Scientist: The target is UPF0102 protein E7335_08260, and a 70-residue minibinder is being changed against it.
Target sequence: MNEHYRILTGENVAEEYLVSRGAKVLERNFRTRVGEIDLIVEMNGCIAFVEVKRRSTPRFGRPADAVTPAKRRKIILCAKQYIAMHHITSTRLRFDVVELTPGSINHIPGAFDATGMA
Starting binder, the first reference: MPRYVSVEEAVRVAEEYYEAYRSGRMSLEEALRRLGERLNVVAFRKGDEMVLYFWDPEGEEPLLFFPLNQ

Here is the predicted structure of the unmutated complex.
């Protein structure tokens, strides 16, 4: 048998997908005392803080509803710590969701923002 | 309903479409589209590779990478 492929397990599929779309990975699994962010990328002149959701069935409704208000607050606080740590002052920021379902990868740019959450 | 495939089945079918692409019988875009439809997987290009992502109920979601430049 001619083997002209490779296989990886435990790989971050959201990362591979976003990189294929032009993203540059800045950080993986960024953790602080207040929360964690699955993936931080630079894409289209923005820094995107990415939450990865794995679901067995597709979701209906607004993409932002995939992340509870409590989870959003933790992500936003964690992102502020990243921003302060790296002295980021002028770059546009955004919060994304990548949904993984059987047969589908759905990248939702700007799924929520920090409006009203200080 | 989602269709779950074994890695062995996914490799077997992917090699068929890969050979169709390599031989010029099928464009890359068409091969990726047909793989997604037939295997219920996500197929996309990453640089010089064709990448297949398929759902694993156990969460061990392996990725297959096929080189595009030979």
């Amino acid at each position: 048998m001619n083997e002209h492929y490779r296989i990886l397990t435990g790989e971050n599929v959201a990362e591979e997908y976003l990189v294929s779309r032009g993203a540059k990975v800045l950080e993986r699994n960024f953790r602080t005392r207040v929360g964690e962010i699955d993936l931080i990328v630079e894409m289209n002149g923005c820094i995107a803080f990415v939450e990865v959701k794995r679901r067995s069935t597709p979701r209906f409704g607004r993409p932002a509803d995939a992340v509870t208000p409590a989870k959003r607050r933790k992500i936003i606080l964690c992102a502020k710590q990243y921003i302060a740590m790296h002295h980021i002052t002028s770059t546009r920021l955004r919060f994304d969701v990548v949904e993984l379902t059987p047969g589908s990868i759905n990248h939702i740019p700007g799924a929520f923002d920090a409006t009203g959450m200080a | 309903m989602p269709r779950y495939v074994s890695v062995e089945e996914a490799v077997r079918v992917a090699e068929e479409y890969y050979e169709a692409y390599r031989s010029g019988r099928m464009s890359l875009e068409e091969a990726l589209r047909r793989l997604g439809e037939r295997l219920n997987v996500v197929a996309f290009r990453k640089g010089d590779e064709m990448v297949l992502y398929f759902w694993d109920p156990e969460g061990e979601e392996p990725l297959l990478f096929f080189p595009l430049n030979q």
Every structure and every outcome discussed here is inferred by computation; nothing has been measured. The first mutant carries V11I and P62H. In the binder, V11 sits on the helix against the target's Y5, and P62 sits on the third strand against the target's I7. How does it fare?

Colleague: It ranks higher than the reference, so I11 and H62 are carried forward. I11 still rests on Y5. H62 keeps I7, adds T9 and forms a hydrogen bond with T9. The likely reason is that histidine's side chain can hydrogen-bond and proline's cannot, but the two replacements came together, so neither earns the credit alone.

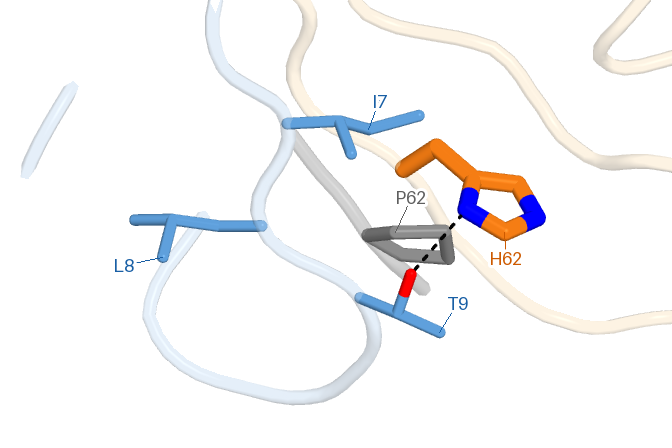
Close-up of P62H near the target's I7, L8 and T9, with the old side chain in gray, the new one in orange and the target's residues in blue. Only one of the repeated predictions is pictured each time, with dashes for its possible hydrogen bonds; the discussion ignores those that don't recur across predictions.

Scientist: Next, Y4W with H62S. Binder Y4 is in the loop before the helix, against the target's P102, and H62 has the I7 and T9 contacts you just described.

Colleague: Predicted affinity falls a long way, and the reference stays. The model doesn't settle on a reliable pose, so the new contacts can't be read. Serine is much smaller than histidine and may cover less of I7, though Y4W could equally be to blame.

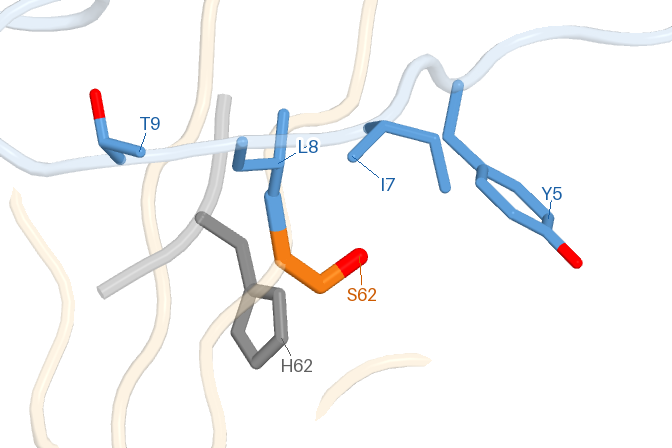
Close-up of H62S near the target's Y5, I7, L8 and T9.

Scientist: And N40R, E61Q, L63F and F66L together? N40 is in a loop and only grazes the target's G103. The other three are on the third strand. E61 pairs backbone to backbone with G10, lies against V13 and R54, and forms a salt bridge with R54. L63 pairs through its backbone with L8 and packs on V13 and E16. F66 covers H4 and Y5.

Colleague: That mutant ranks lower, and nothing is kept. Again there is no trustworthy pose to inspect. Leucine at 66 gives up an aromatic ring beside H4 and Y5, which may contribute, but with four replacements at once the loss can't be assigned.

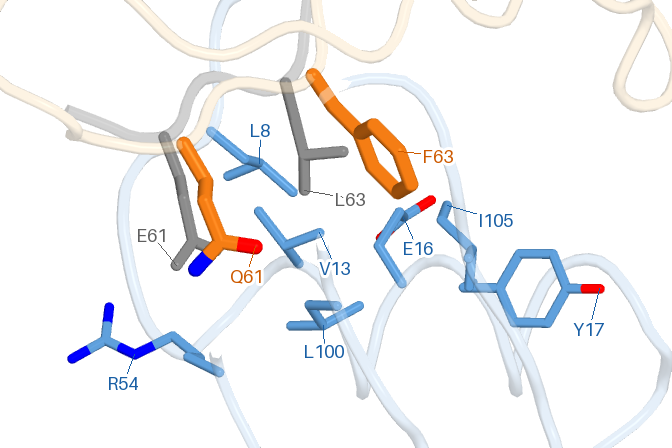
Close-up of L63F and E61Q near the target's L8, V13, E16, Y17, R54, L100 and I105.

Scientist: Now a single replacement, R3L. Binder R3 is in the first loop and makes only slight contact with the target's P102.

Colleague: This is a large predicted gain, and L3 joins the reference. Leucine now packs properly against P102. A nonpolar side chain probably suits proline better than a charged one does, and here no other replacement clouds the result.

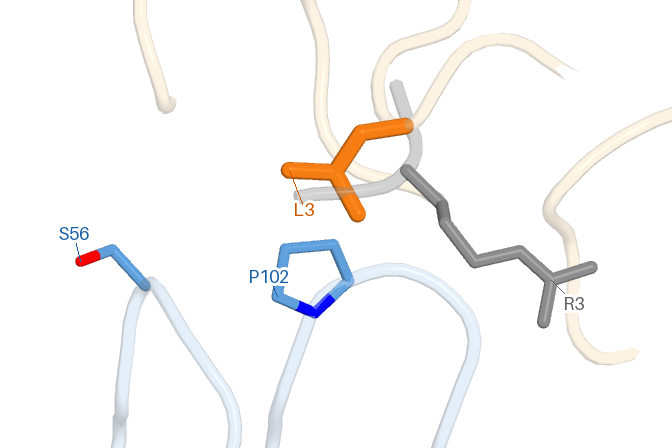
Close-up of R3L near the target's S56 and P102.

Scientist: What about Y53W, W55M, E61D and L63K? On the second strand, binder Y53 packs on the target's V13, L100 and I105, while W55 packs on R55, S56, T101 and P102. On the third, E61 pairs with G10 and holds R54 by packing and a salt bridge, and L63 pairs with L8 and covers V13 and E16.

Colleague: It is predicted to weaken binding severely, so the reference is unchanged. No dependable pose emerges. Methionine at 55 removes an aromatic ring from the area around P102, a plausible part of the trouble, but the four effects can't be separated.

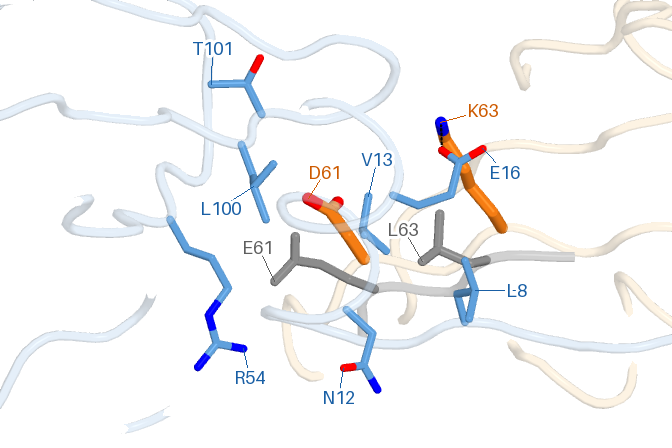
Close-up of L63K and E61D near the target's L8, N12, V13, E16, R54, L100 and T101.

Scientist: Then G59D with F65I, both on the third strand. Binder G59 has no steady contact. F65 pairs backbone to backbone with the target's R6, and its ring packs on R6, L8 and E16.

Colleague: The mutant ranks far lower and is dropped. This time the pose is readable. D59 gains a backbone hydrogen bond to R54, and L63 also reaches L8. I65 keeps the backbone pairing and its packing on R6 and L8, but loses E16. Isoleucine is smaller than phenylalanine and has no ring, so it may simply cover less. Binder E49 also ends up near E16, two negative charges close together.

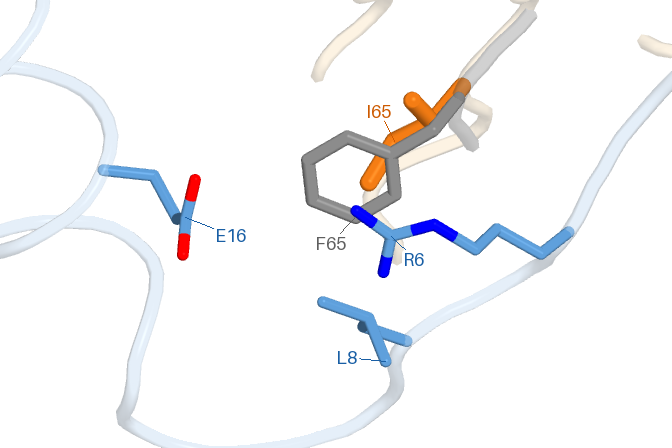
Close-up of F65I near the target's R6, L8 and E16.

Scientist: Does F65I do any differently with E19R? Binder E19 is on the helix and barely meets the target's M1; F65 has the contacts just listed.

Colleague: No, there is another steep predicted loss, and the reference holds. The pose is too uncertain to give new contacts, so they can't explain the drop. F65I is common to both failures, but neither tests it alone.

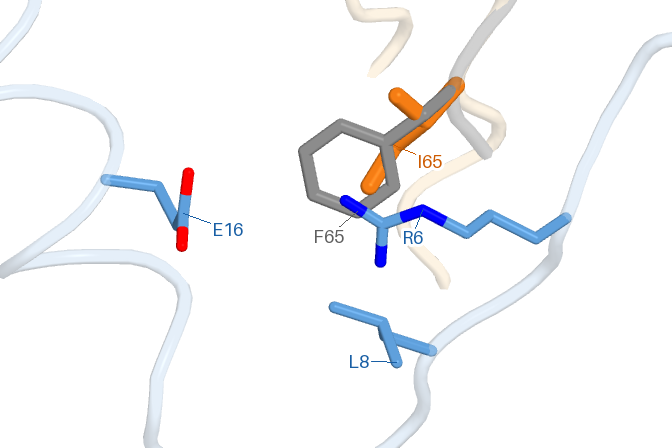
Close-up of F65I, here made alongside E19R, near the target's R6, L8 and E16.

Scientist: Next come P2F, Y18W, W55F and E61P. Binder P2, in the first loop, and Y18, on the helix, have no steady contacts. W55 packs on the target's R55, S56, T101 and P102. E61 has its backbone pairing with G10 and its packing and salt bridge with R54.

Colleague: Predicted affinity rises, and all four are carried forward. F2 packs on P102 and G103, W18 on H4, and F55 on L100, T101 and P102. P61 gives up the salt bridge but keeps the G10 pairing and packs on G10, V13, R54 and L100. Y53 gains G103 and S104, with a side-chain hydrogen bond to the backbone of S104. L3 loses P102, and V42 loses S104 and I105. The added nonpolar and aromatic contact may outweigh those losses, but no single replacement can claim the gain.

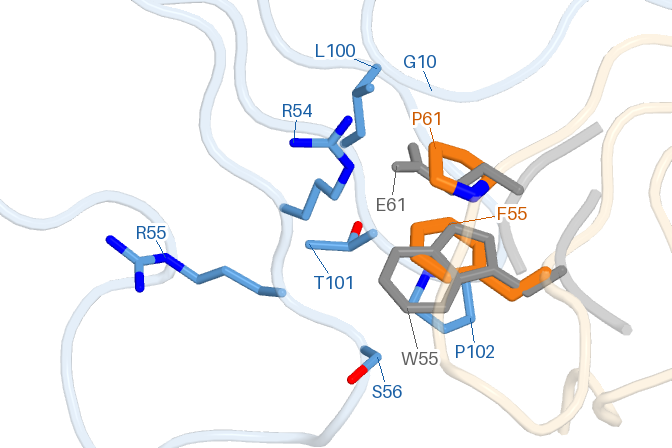
Close-up of E61P and W55F near the target's G10, R54, R55, S56, L100, T101 and P102.

Scientist: How about G59Q, E60K, F65M and F66M, all on the third strand? Binder G59 lightly touches the target's R54 and S56, E60 forms a salt bridge with R54, F65 is as before, and F66 packs on Y5.

Colleague: It ranks lower, so the reference stands. Q59 does gain a backbone hydrogen bond to R54 and another hydrogen bond with S56. M66 still meets Y5, and M65 keeps R6 and L8 but not E16. K60 has no steady contact, and binder K46 loses its salt bridge with E16. Lysine carries the same charge as R54, so losing that attraction probably hurts, though the other changes may too.

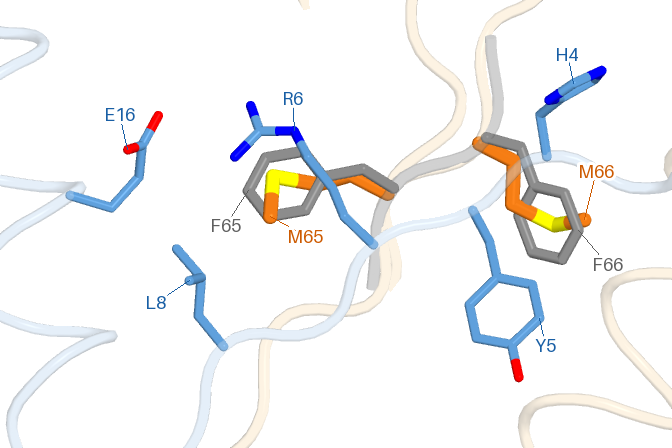
Close-up of F65M and F66M near the target's H4, Y5, R6, L8 and E16.

Scientist: And E15L, Y53G, F55G and P61L? Binder E15, on the helix, just brushes the target's H4. Y53 packs on V13, G103, S104 and I105, and its side chain hydrogen-bonds to the backbone of T101 and S104. F55 and P61 have the contacts you gave.

Colleague: A very large predicted loss, with nothing retained. The pose can't be relied on. Glycine has no side chain to replace either ring on the second strand, which is the likeliest reason, though E15L and P61L are mixed in.

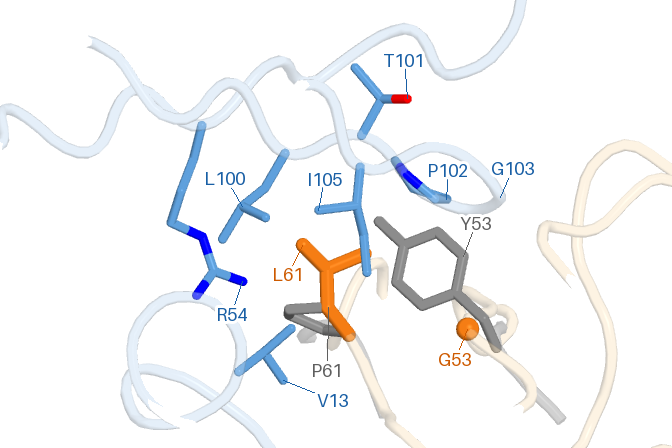
Close-up of P61L and Y53G near the target's V13, R54, L100, T101, P102, G103 and I105.

Scientist: G59D and F65I come back, now on the newer reference. Binder G59 only skims the target's R54 and S56, and F65 still packs on R6, L8 and E16.

Colleague: The pair ranks lower again, though by less than before. D59 just skims R54. I65 keeps its backbone pairing but packs only on R6. L63 picks up L8, while H62 loses its hydrogen bond with T9. E49 again sits near E16, and that repulsion between like charges may add to the cost. The reference is unchanged.

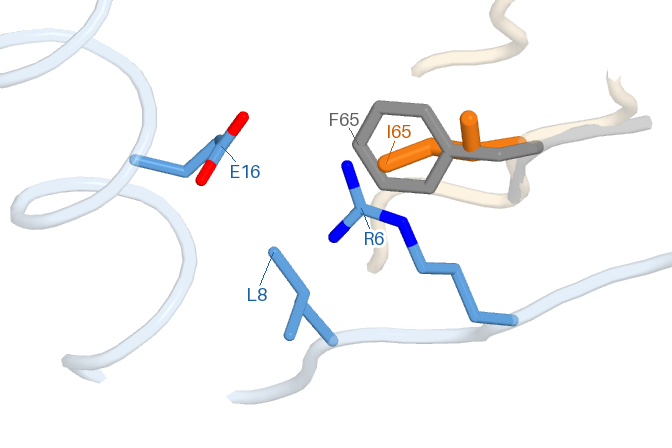
Close-up of F65I, made with G59D on the newer reference, near the target's R6, L8 and E16.

Scientist: K46Q alone, then. Binder K46 is on the first strand, in a salt bridge with the target's E16.

Colleague: It ranks level with the reference, which is kept. Neutral glutamine can't form the salt bridge and only lightly touches E16 and S20. That salt bridge seems to matter little to the prediction; the contacts don't show why.

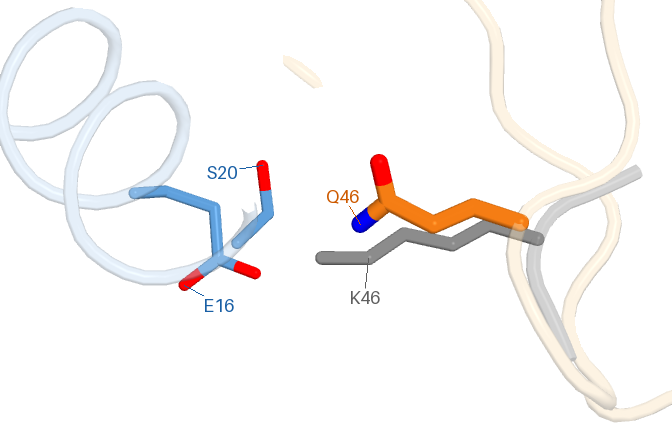
Close-up of K46Q near the target's E16 and S20.

Scientist: V42R, also alone? Binder V42 is on the first strand, against the target's G103.

Colleague: Practically no change, so V42 stays. R42 still packs on G103 and adds a side-chain hydrogen bond to its backbone. The extra polar contact appears to bring no predicted benefit.

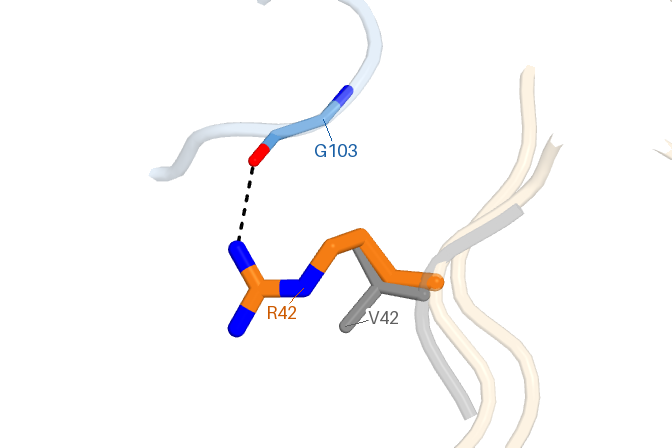
Close-up of V42R near the target's G103.

Scientist: What do E49M and F65E do together? Binder E49, on the second strand, forms a salt bridge with the target's R6, and F65 packs on R6, L8 and E16.

Colleague: They are predicted to weaken binding, and the reference remains. M49 has no steady contact. E65 keeps the backbone pairing and gains a salt bridge with R6, but its charge lies close to the like charge of E16. Binder K46 also comes near R6, another like pair. A charged side chain probably suits L8 poorly, though E49M may share the blame.

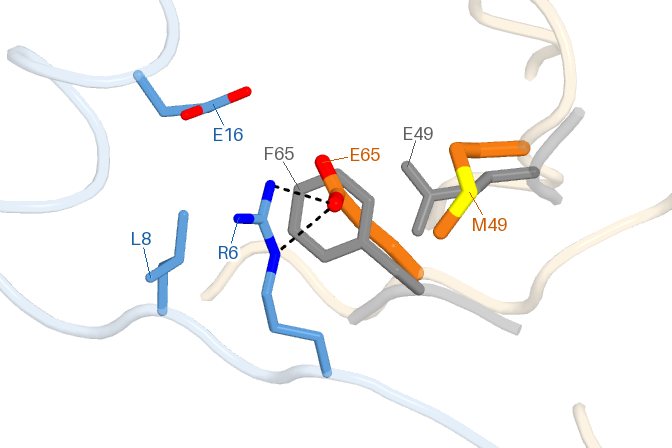
Close-up of F65E and E49M near the target's R6, L8 and E16.

Scientist: Does the opposite charge do better? F65R comes alone, replacing the same ring over the target's R6, L8 and E16.

Colleague: It ranks lower too, and F65 stays. R65 keeps the backbone pairing and forms a salt bridge with E16, but sits near the like charge of R6 and no longer packs on L8. Since this is the only replacement, the loss belongs to it: one salt bridge apparently doesn't repay the lost nonpolar contact.

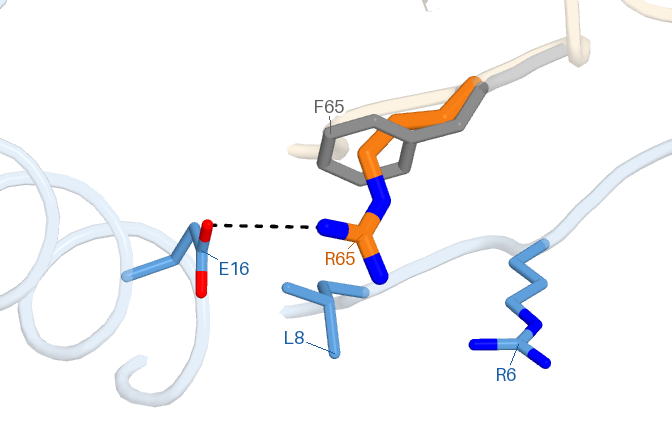
Close-up of F65R near the target's R6, L8 and E16.

Scientist: Last, F2L, Y4A, F54Y and F66V. Binder F2 packs on the target's P102 and G103. Y4 packs on P102, and its side chain hydrogen-bonds to the backbone of S56. F54, on the second strand, grazes I7, and F66 packs on Y5.

Colleague: It ranks far below the reference and is rejected. L2, A4 and V66 all lack steady contacts, and Y54 still only grazes I7. V7 gains Y5 and P67 gains H4, but W18 loses H4, Y53 loses G103 and H62 loses its hydrogen bond with T9. Three smaller side chains probably cover too little, though their shares are unknown.

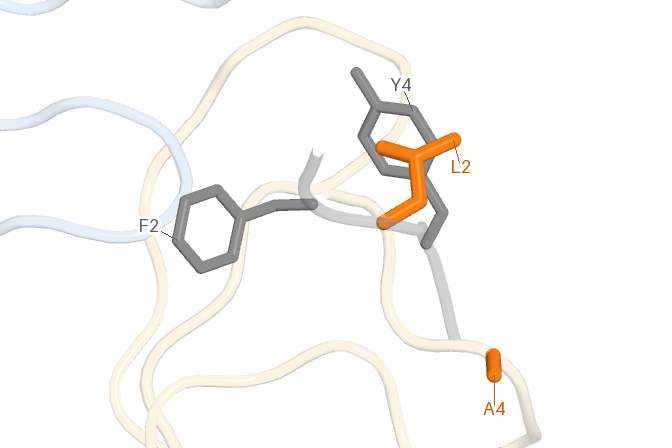
Close-up of Y4A and F2L, with the old binder laid onto the new pose and no target residue close enough to be drawn.

Scientist: So which design finishes best?

Colleague: The reference with P2F, R3L, V11I, Y18W, W55F, E61P and P62H. It ranks far above the starting binder, and its predicted interface is confident.
Final binder: MFLYVSVEEAIRVAEEYWEAYRSGRMSLEEALRRLGERLNVVAFRKGDEMVLYFFDPEGEPHLLFFPLNQ

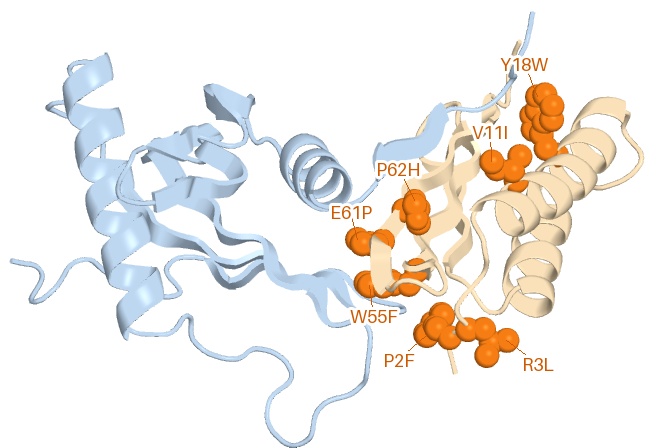
The whole final complex, with the target in pale blue, the binder in pale orange and the side chains that differ from the start as orange spheres.

Scientist: What does this target want from a binder?

Colleague: The predictions favor a third strand that pairs with the target's R6, L8 and G10 through binder F65, L63 and P61. Position 65 wants a phenylalanine: isoleucine, methionine, glutamate and arginine all rank lower there, though only arginine was tried alone. Leucine is the safe choice at 63, and histidine at 62 can serve I7 and T9.

Around the target's L100 to I105, they favor tyrosine at 53, an aromatic ring at 55, and nonpolar or aromatic side chains in the loop at 2 to 4. R3L is the clearest single gain. An acid at 60 suits R54, while positions 42 and 46 tolerate change.

What to avoid is a charge in place of F65, like charges brought together near R6 or E16, and small side chains where rings cover the surface. Much of this rests on replacements made together, so it is guidance to test one position at a time.